Nanobody design against a DUF3572 protein

The target was a DUF3572 domain-containing protein from Alphaproteobacteria.

Target sequence: MKAEQAETIALQAIAYIGANEYALNALMSQSGMGPDDLRENLTDPAFLAGIMDFLLADEGNLLAFCEEINCQPELIVSARRALPGAENLWDG

Starting nanobody, numbered sequentially rather than by an antibody scheme: DVQLQASGGGSVQAGGSLRLSCVASQNLSRFNVVGWYRQVPGSQRERVALIVGSLIYYAGSVEGRFTISRDNAKNSIYLQMNNLKPEDSAVYYCRAYTIDSYWGQGTQVTVSS

Backbone model:
Amino acid sequence: MKAEQAETIALQAIAYIGANEYALNALMSQSGMGPDDLRENLTDPAFLAGIMDFLLADEGNLLAFCEEINCQPELIVSARRALPGAENLWDG
Amino acid sequence: DVQLQASGGGSVQAGGSLRLSCVASQNLSRFNVVGWYRQVPGSQRERVALIVGSLIYYAGSVEGRFTISRDNAKNSIYLQMNNLKPEDSAVYYCRAYTIDSYWGQGTQVTVSS
């Protein structure tokens, strides 16, 4: 997956979190971030990577997001790998 | 799949206003993220304004002067540009996001002093 597509998916994740009080409350409880932080940092690839990490660690929100955008969770894993700070999972 | 058609560009004197429109060929309501970008020759496209669900982003250089909006009933995205400056001269592109993204064809904005 190219970085541009990963950023596109991460922006949709921000839209999901901002519109879903359950997801937003979870983000705020875990990180102290709120809607202003989402708005102010949505162009920062490292911030977008952190949003993807939040979803990947929260199965309920991950599955709800994937249902909303009609994708499988593996796509979210692929998007995370294309953003800053990803660990390499390949043996080579 | 979806086609975006941008219009409303033109030449205007500094301090003037323009309204850009972008019409989608089908249901704009399926896109939670839409926006406007601009490009000056020799530079990369830069983000101007985004609607991200209920959140609205503006580049610092246009905040307070530009307003992005959308009308899902008309399948349209708008950019109201007020108090235009020569630095705003560029080709403006609309964009709508899914797992992939869709670009409009550009519309030229030229601001003369």

Every structure and every effect on binding described here was computed, not measured.

The first candidate carried S101R in the binder's CDR3, where serine had only grazed target E4 and T8. The swap was predicted to diminish binding sharply. Arginine merely brushed target Q5, and binder T98 lost its backbone hydrogen bond to target Q12. The long side chain may have unsettled the loop while adding little. The starting design remained the current lead.

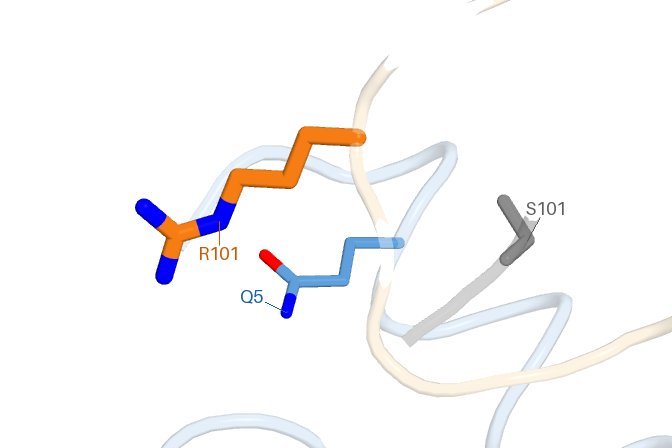
S101R near target Q5, with the old binder laid onto the new pose, the old side chain in gray, the new one in orange and target residues in blue. Each close-up shows one of several predicted models, with close polar atoms joined by dashes; the discussion ignores those that don't recur across predictions.

L55F replaced a CDR2 leucine that rested against target L38. It was predicted to boost binding, and this candidate became the current lead. Phenylalanine reached target I14, G18, P35, L38 and R39, while binder V52 picked up target L11. The broad ring probably covered more of this largely nonpolar patch between helices.

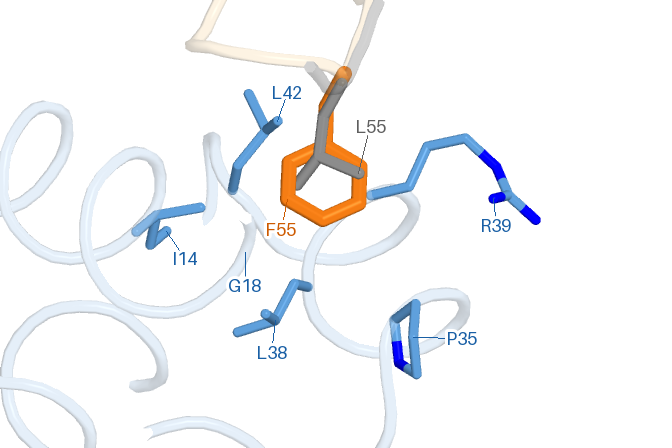
L55F with target I14, G18, P35, L38, R39 and L42.

F55I then exchanged that ring, with its contacts from target I14 to R39, for a branched side chain. Predicted binding was essentially unchanged, so F55 stayed. Isoleucine kept only target L38 and R39, and binder V52 lost target L11 and L42. The contacts do not explain why isoleucine held up, but an aromatic ring was apparently not essential.

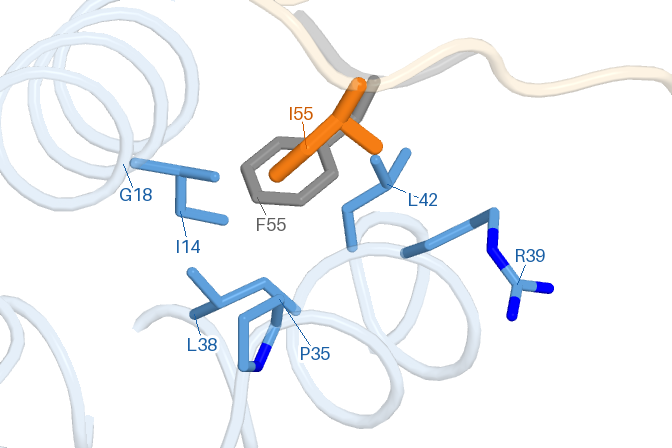
F55I with target I14, G18, P35, L38, R39 and L42.

G53Y put a ring on a CDR2 glycine that had barely met target A15. The prediction was for greatly diminished binding. Tyrosine lay against target A15, G18 and A19, and some contacts formed elsewhere, but binder N32 lost its hydrogen bond to target E68, binder R47 left target T43, and binder F55 left target G18. Fitting a ring so close to the helix may have shifted the whole nanobody.

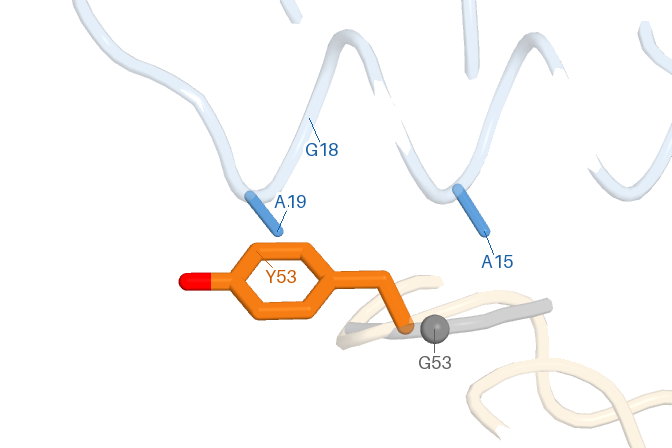
G53Y with target A15, G18 and A19.

In CDR1, V33L lengthened a valine that sat against target L11 and Q12. This candidate was predicted to diminish binding and was set aside. Leucine touched the same residues, while binder R47 and Y97 lost target T43 and L11, respectively. The extra length seems to have disturbed other contacts without finding a new partner.

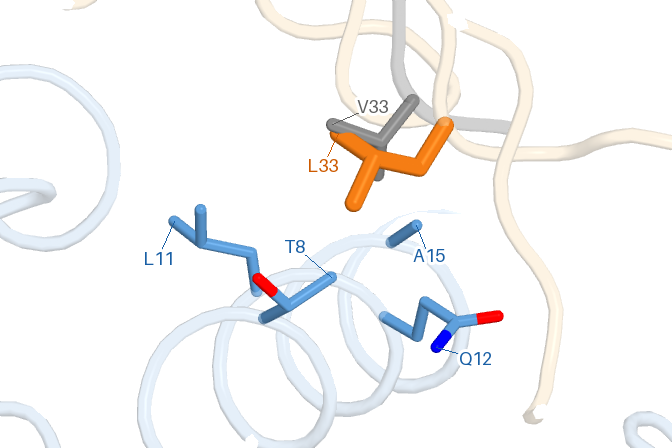
V33L with target T8, L11, Q12 and A15.

L50D introduced a charge in CDR2, where leucine had lightly touched target L11 and L42. Binding was predicted to diminish, and the current lead stood. Aspartate made no lasting contact with the target. A carboxylate next to these leucines would probably give up water with no polar partner to compensate.

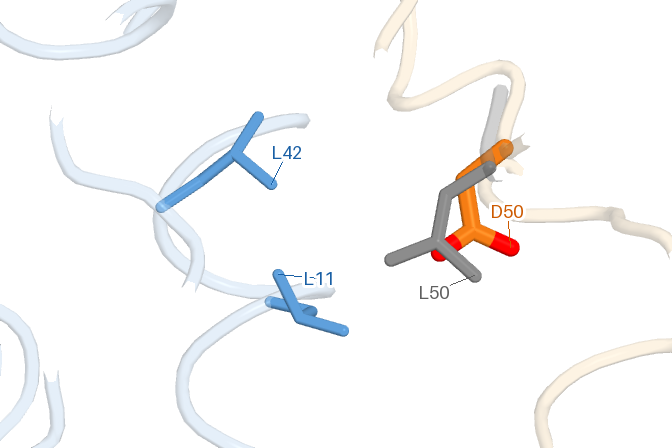
L50D with target L11 and L42.

D100E extended a CDR3 aspartate that hydrogen-bonded to target Q5. It made no appreciable difference to predicted binding and was not kept. Glutamate found no stable partner, and binder Y97 slipped off target L11, which suggests that neither lost contact contributed much.

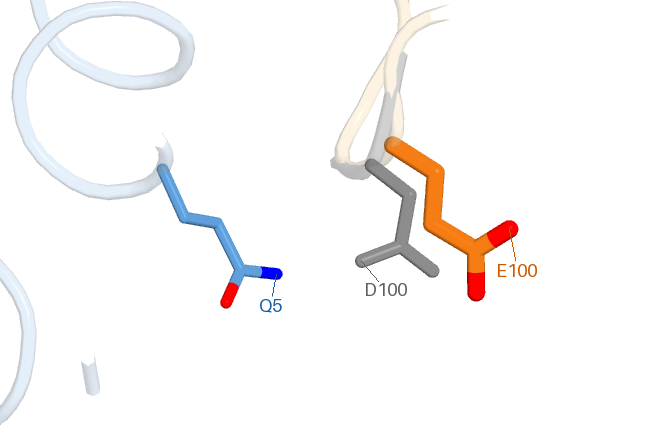
D100E with target Q5.

The next candidate, V52K, changed a CDR2 valine nestled among target L11, I14, A15 and L42. A steep drop in binding was predicted, and the swap was dropped. The complex could not be modelled with confidence, so its contacts are unknown. Lysine was likely too long and too polar for this hydrophobic site.

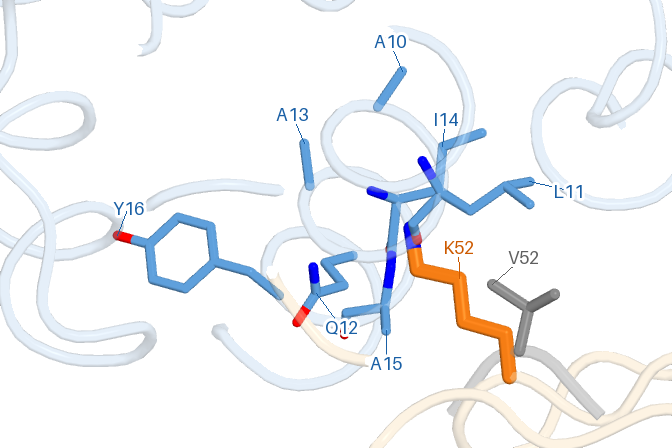
V52K laid onto the earlier design's pose, beside target A10 through Y16.

L50I and F55S came together in CDR2. Binder L50 had skimmed target L11 and L42, and binder F55 had covered target I14, G18, P35, L38 and R39. The pair was predicted to diminish binding severely and was discarded. No reliable pose emerged. Losing the large hydrophobic side chain at 55 is a plausible cause, but neither swap was tested alone.

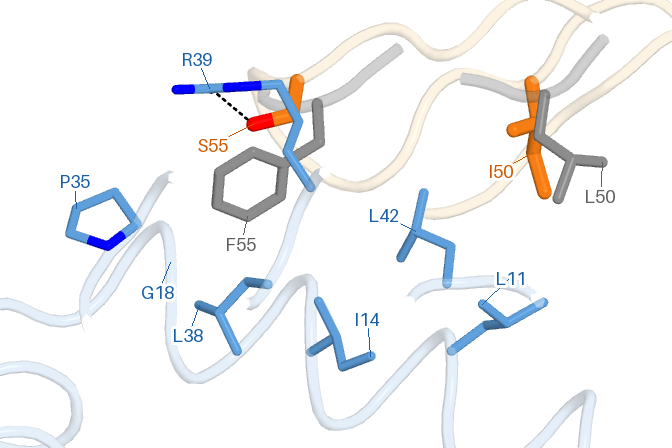
F55S and L50I with target L11, I14, G18, P35, L38, R39 and L42.

V52L added a single carbon to the binder valine that contacted target L11, I14, A15 and L42. Predicted binding diminished greatly, so valine stayed. Leucine kept all of these except I14. Binder N32 and Y97 gained contacts around target Q12, but binder V33 lost target L11 and binder R47 lost target T43. The site appears to be selective for size and shape as well as hydrophobicity.

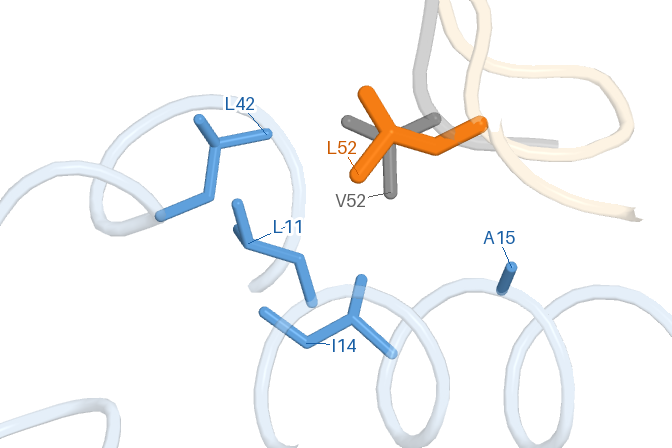
V52L with target L11, I14, A15 and L42.

R95Y replaced a CDR3 arginine that formed a salt bridge with target E4 and a hydrogen bond with target T8. The swap was predicted to diminish binding heavily and was not carried forward. Tyrosine preserved the bond to T8 but could not pair charges with E4, and binder I99 lost its hold on target Q5 and L75. New contacts, including a salt bridge from binder R47 to target E7, did not make up for this. The arginine probably anchored CDR3 to the acidic start of the helix.

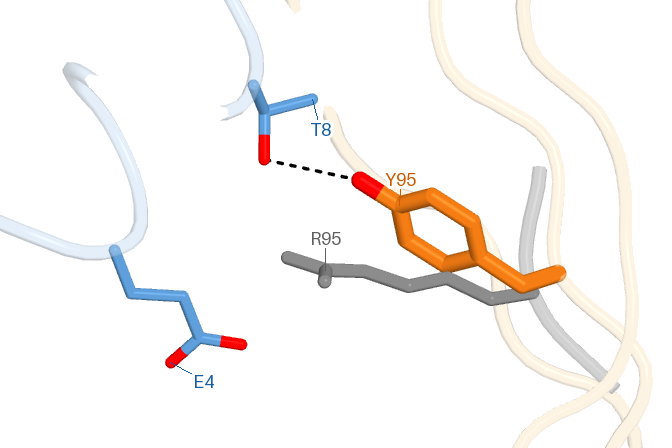
R95Y with target E4 and T8.

Also in CDR3, Y97M changed a tyrosine that leaned on target T8 and L11. A boost in binding was predicted, making this candidate the current lead. Methionine stayed against T8, gave up L11 and gained a backbone hydrogen bond to target Q12. Its slimmer, more flexible side chain may have let the loop settle closer to the helix.

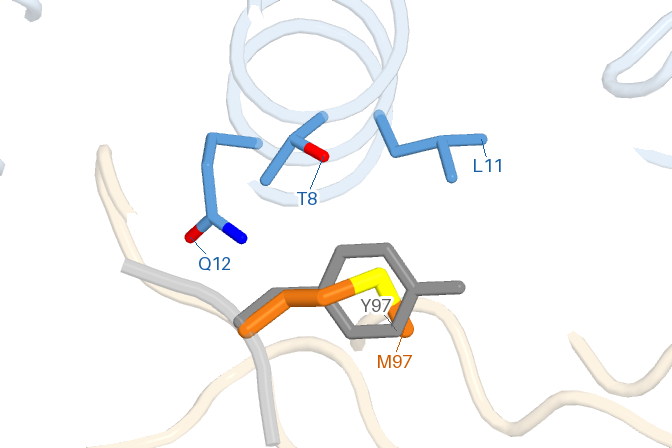
Y97M with target T8, L11 and Q12.

The following candidate combined G53S in CDR2 with T98Y in CDR3. The glycine had been in faint contact with target A15, and the threonine with target T8 and Q12. Together the swaps were predicted to diminish binding greatly, and both were left behind. Serine pressed on A15, while tyrosine lay against target I69 and hydrogen-bonded to its backbone. However, binder V33 lost target Q12, and binder I99 lost its backbone bond to target Q5. Crowding at 53 would fit the G53Y result, though either swap could be responsible.

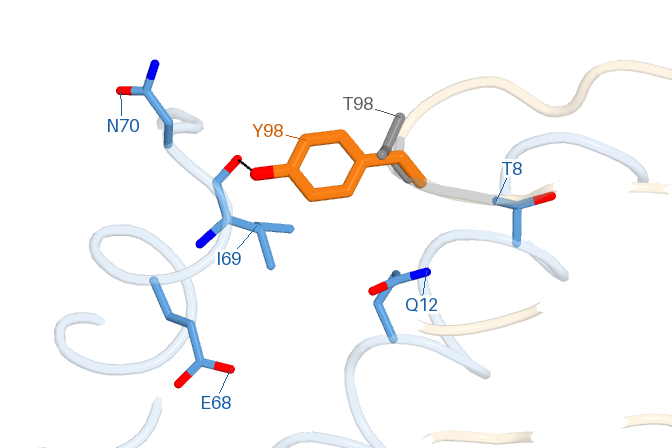
T98Y with target T8, Q12, E68, I69 and N70.

M97Y and I99V were paired in CDR3. The methionine had touched target T8 and bonded through its backbone to target Q12, while the isoleucine had touched target L75 and made a backbone bond to target Q5. This pairing was predicted to diminish binding, leaving the current lead in place. Valine kept the isoleucine's contacts, and tyrosine regained target L11 at the expense of the Q12 bond. Undoing Y97M could account for the decline, although a cost from I99V cannot be excluded.

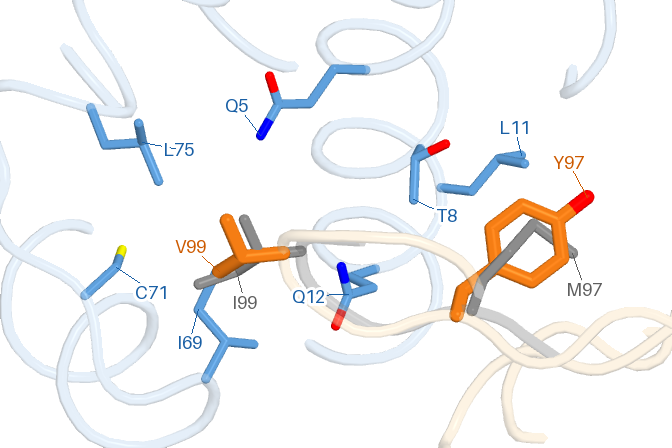
I99V and M97Y with target Q5, T8, L11, Q12, I69, C71 and L75.

V33W and V52W enlarged the CDR1 valine on target L11 and Q12 and the CDR2 valine on target L11, I14, A15 and L42. The predicted result was a large loss of binding, so both valines were retained. No trustworthy pose was obtained. Leucine had already fared poorly at each position, so tryptophans probably left too little room for the target helix.

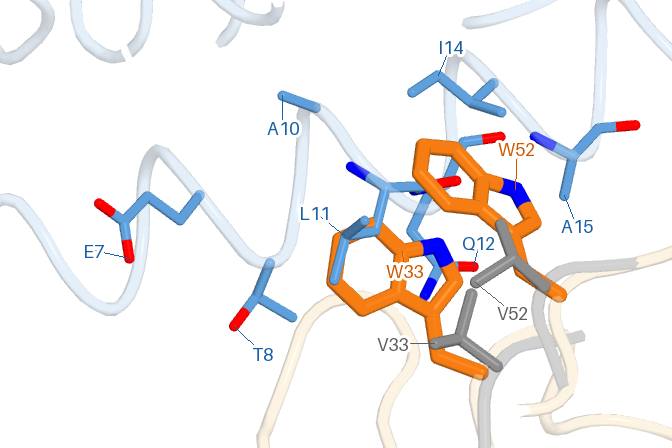
V52W and V33W laid onto the earlier design's pose, with target E7, T8, A10, L11, Q12, I14 and A15.

S54V and Y57W both lay in CDR2, where the serine had just reached target G18 and the tyrosine had rested on the target loop at L42 and T43. They were predicted to boost binding, and the candidate became the current lead. Valine settled against G18, and tryptophan contacted the same loop residues as tyrosine. Added nonpolar surface on either side of binder F55 may have helped, but the gain cannot be assigned to one swap.

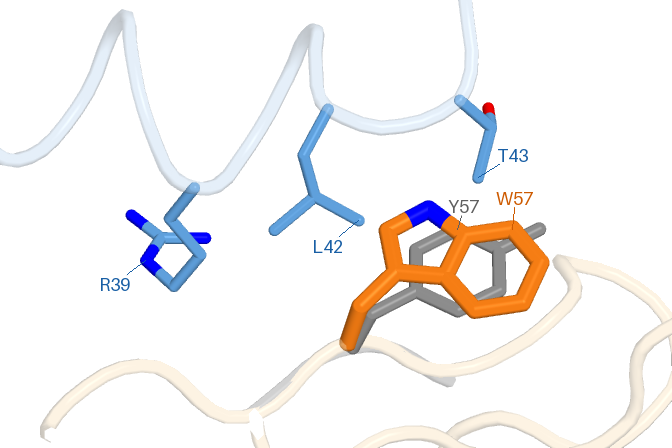
Y57W with target R39, L42 and T43.

V52R placed arginine at the binder valine surrounded by target L11, I14, A15 and L42. Binding was predicted to diminish drastically, and the current lead was kept. The pose was too uncertain to interpret. As with lysine, a long, charged side chain seems ill suited to this compact nonpolar site.

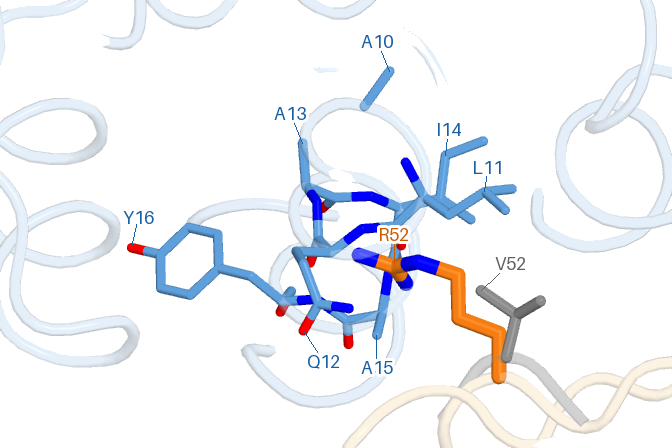
V52R laid onto the earlier design's pose, beside target A10 through Y16.

The best design overall carried S54V, L55F, Y57W and Y97M. Its interface was modelled with confidence, and it was predicted to bind far better than the starting nanobody.

Final sequence: DVQLQASGGGSVQAGGSLRLSCVASQNLSRFNVVGWYRQVPGSQRERVALIVGVFIWYAGSVEGRFTISRDNAKNSIYLQMNNLKPEDSAVYYCRAMTIDSYWGQGTQVTVSS

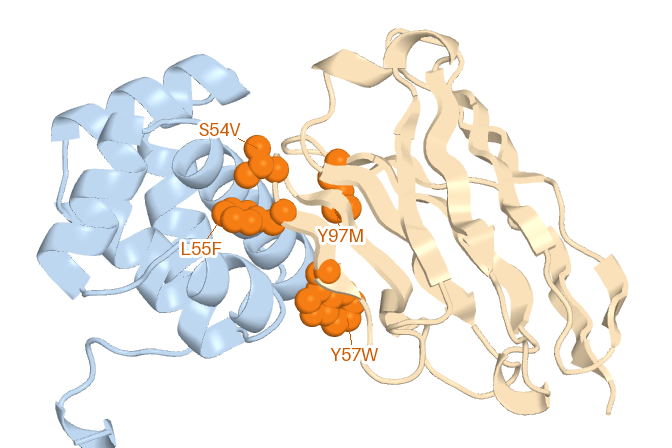
The whole final complex, with the target in pale blue, the binder in pale orange and the side chains that differ from the start as orange spheres.

Against this target, the predictions favored a close hydrophobic fit around target L11, I14, A15 and L42. That meant compact valines at binder 33 and 52, leucine at 50 and glycine at 53. Beside this core, they favored phenylalanine or isoleucine at binder 55 facing target L38 and R39, along with the combination of binder V54 on target G18 and binder W57 on target L42 and T43.

In CDR3, the predictions favored arginine at binder 95 to pair with target E4, and methionine over tyrosine at 97, with the backbone of 97 and 98 bonded to target Q12. The best design also had binder I99 against target I69 and L75, binder N32 bonded to target E68, and framework R47 paired with target E7, although none of these was varied alone. The predictions disfavored added bulk at binder 33, 52 or 53, aspartate at 50, positive charge at 52 or 101, and tyrosine in place of R95, even when such swaps created new contacts.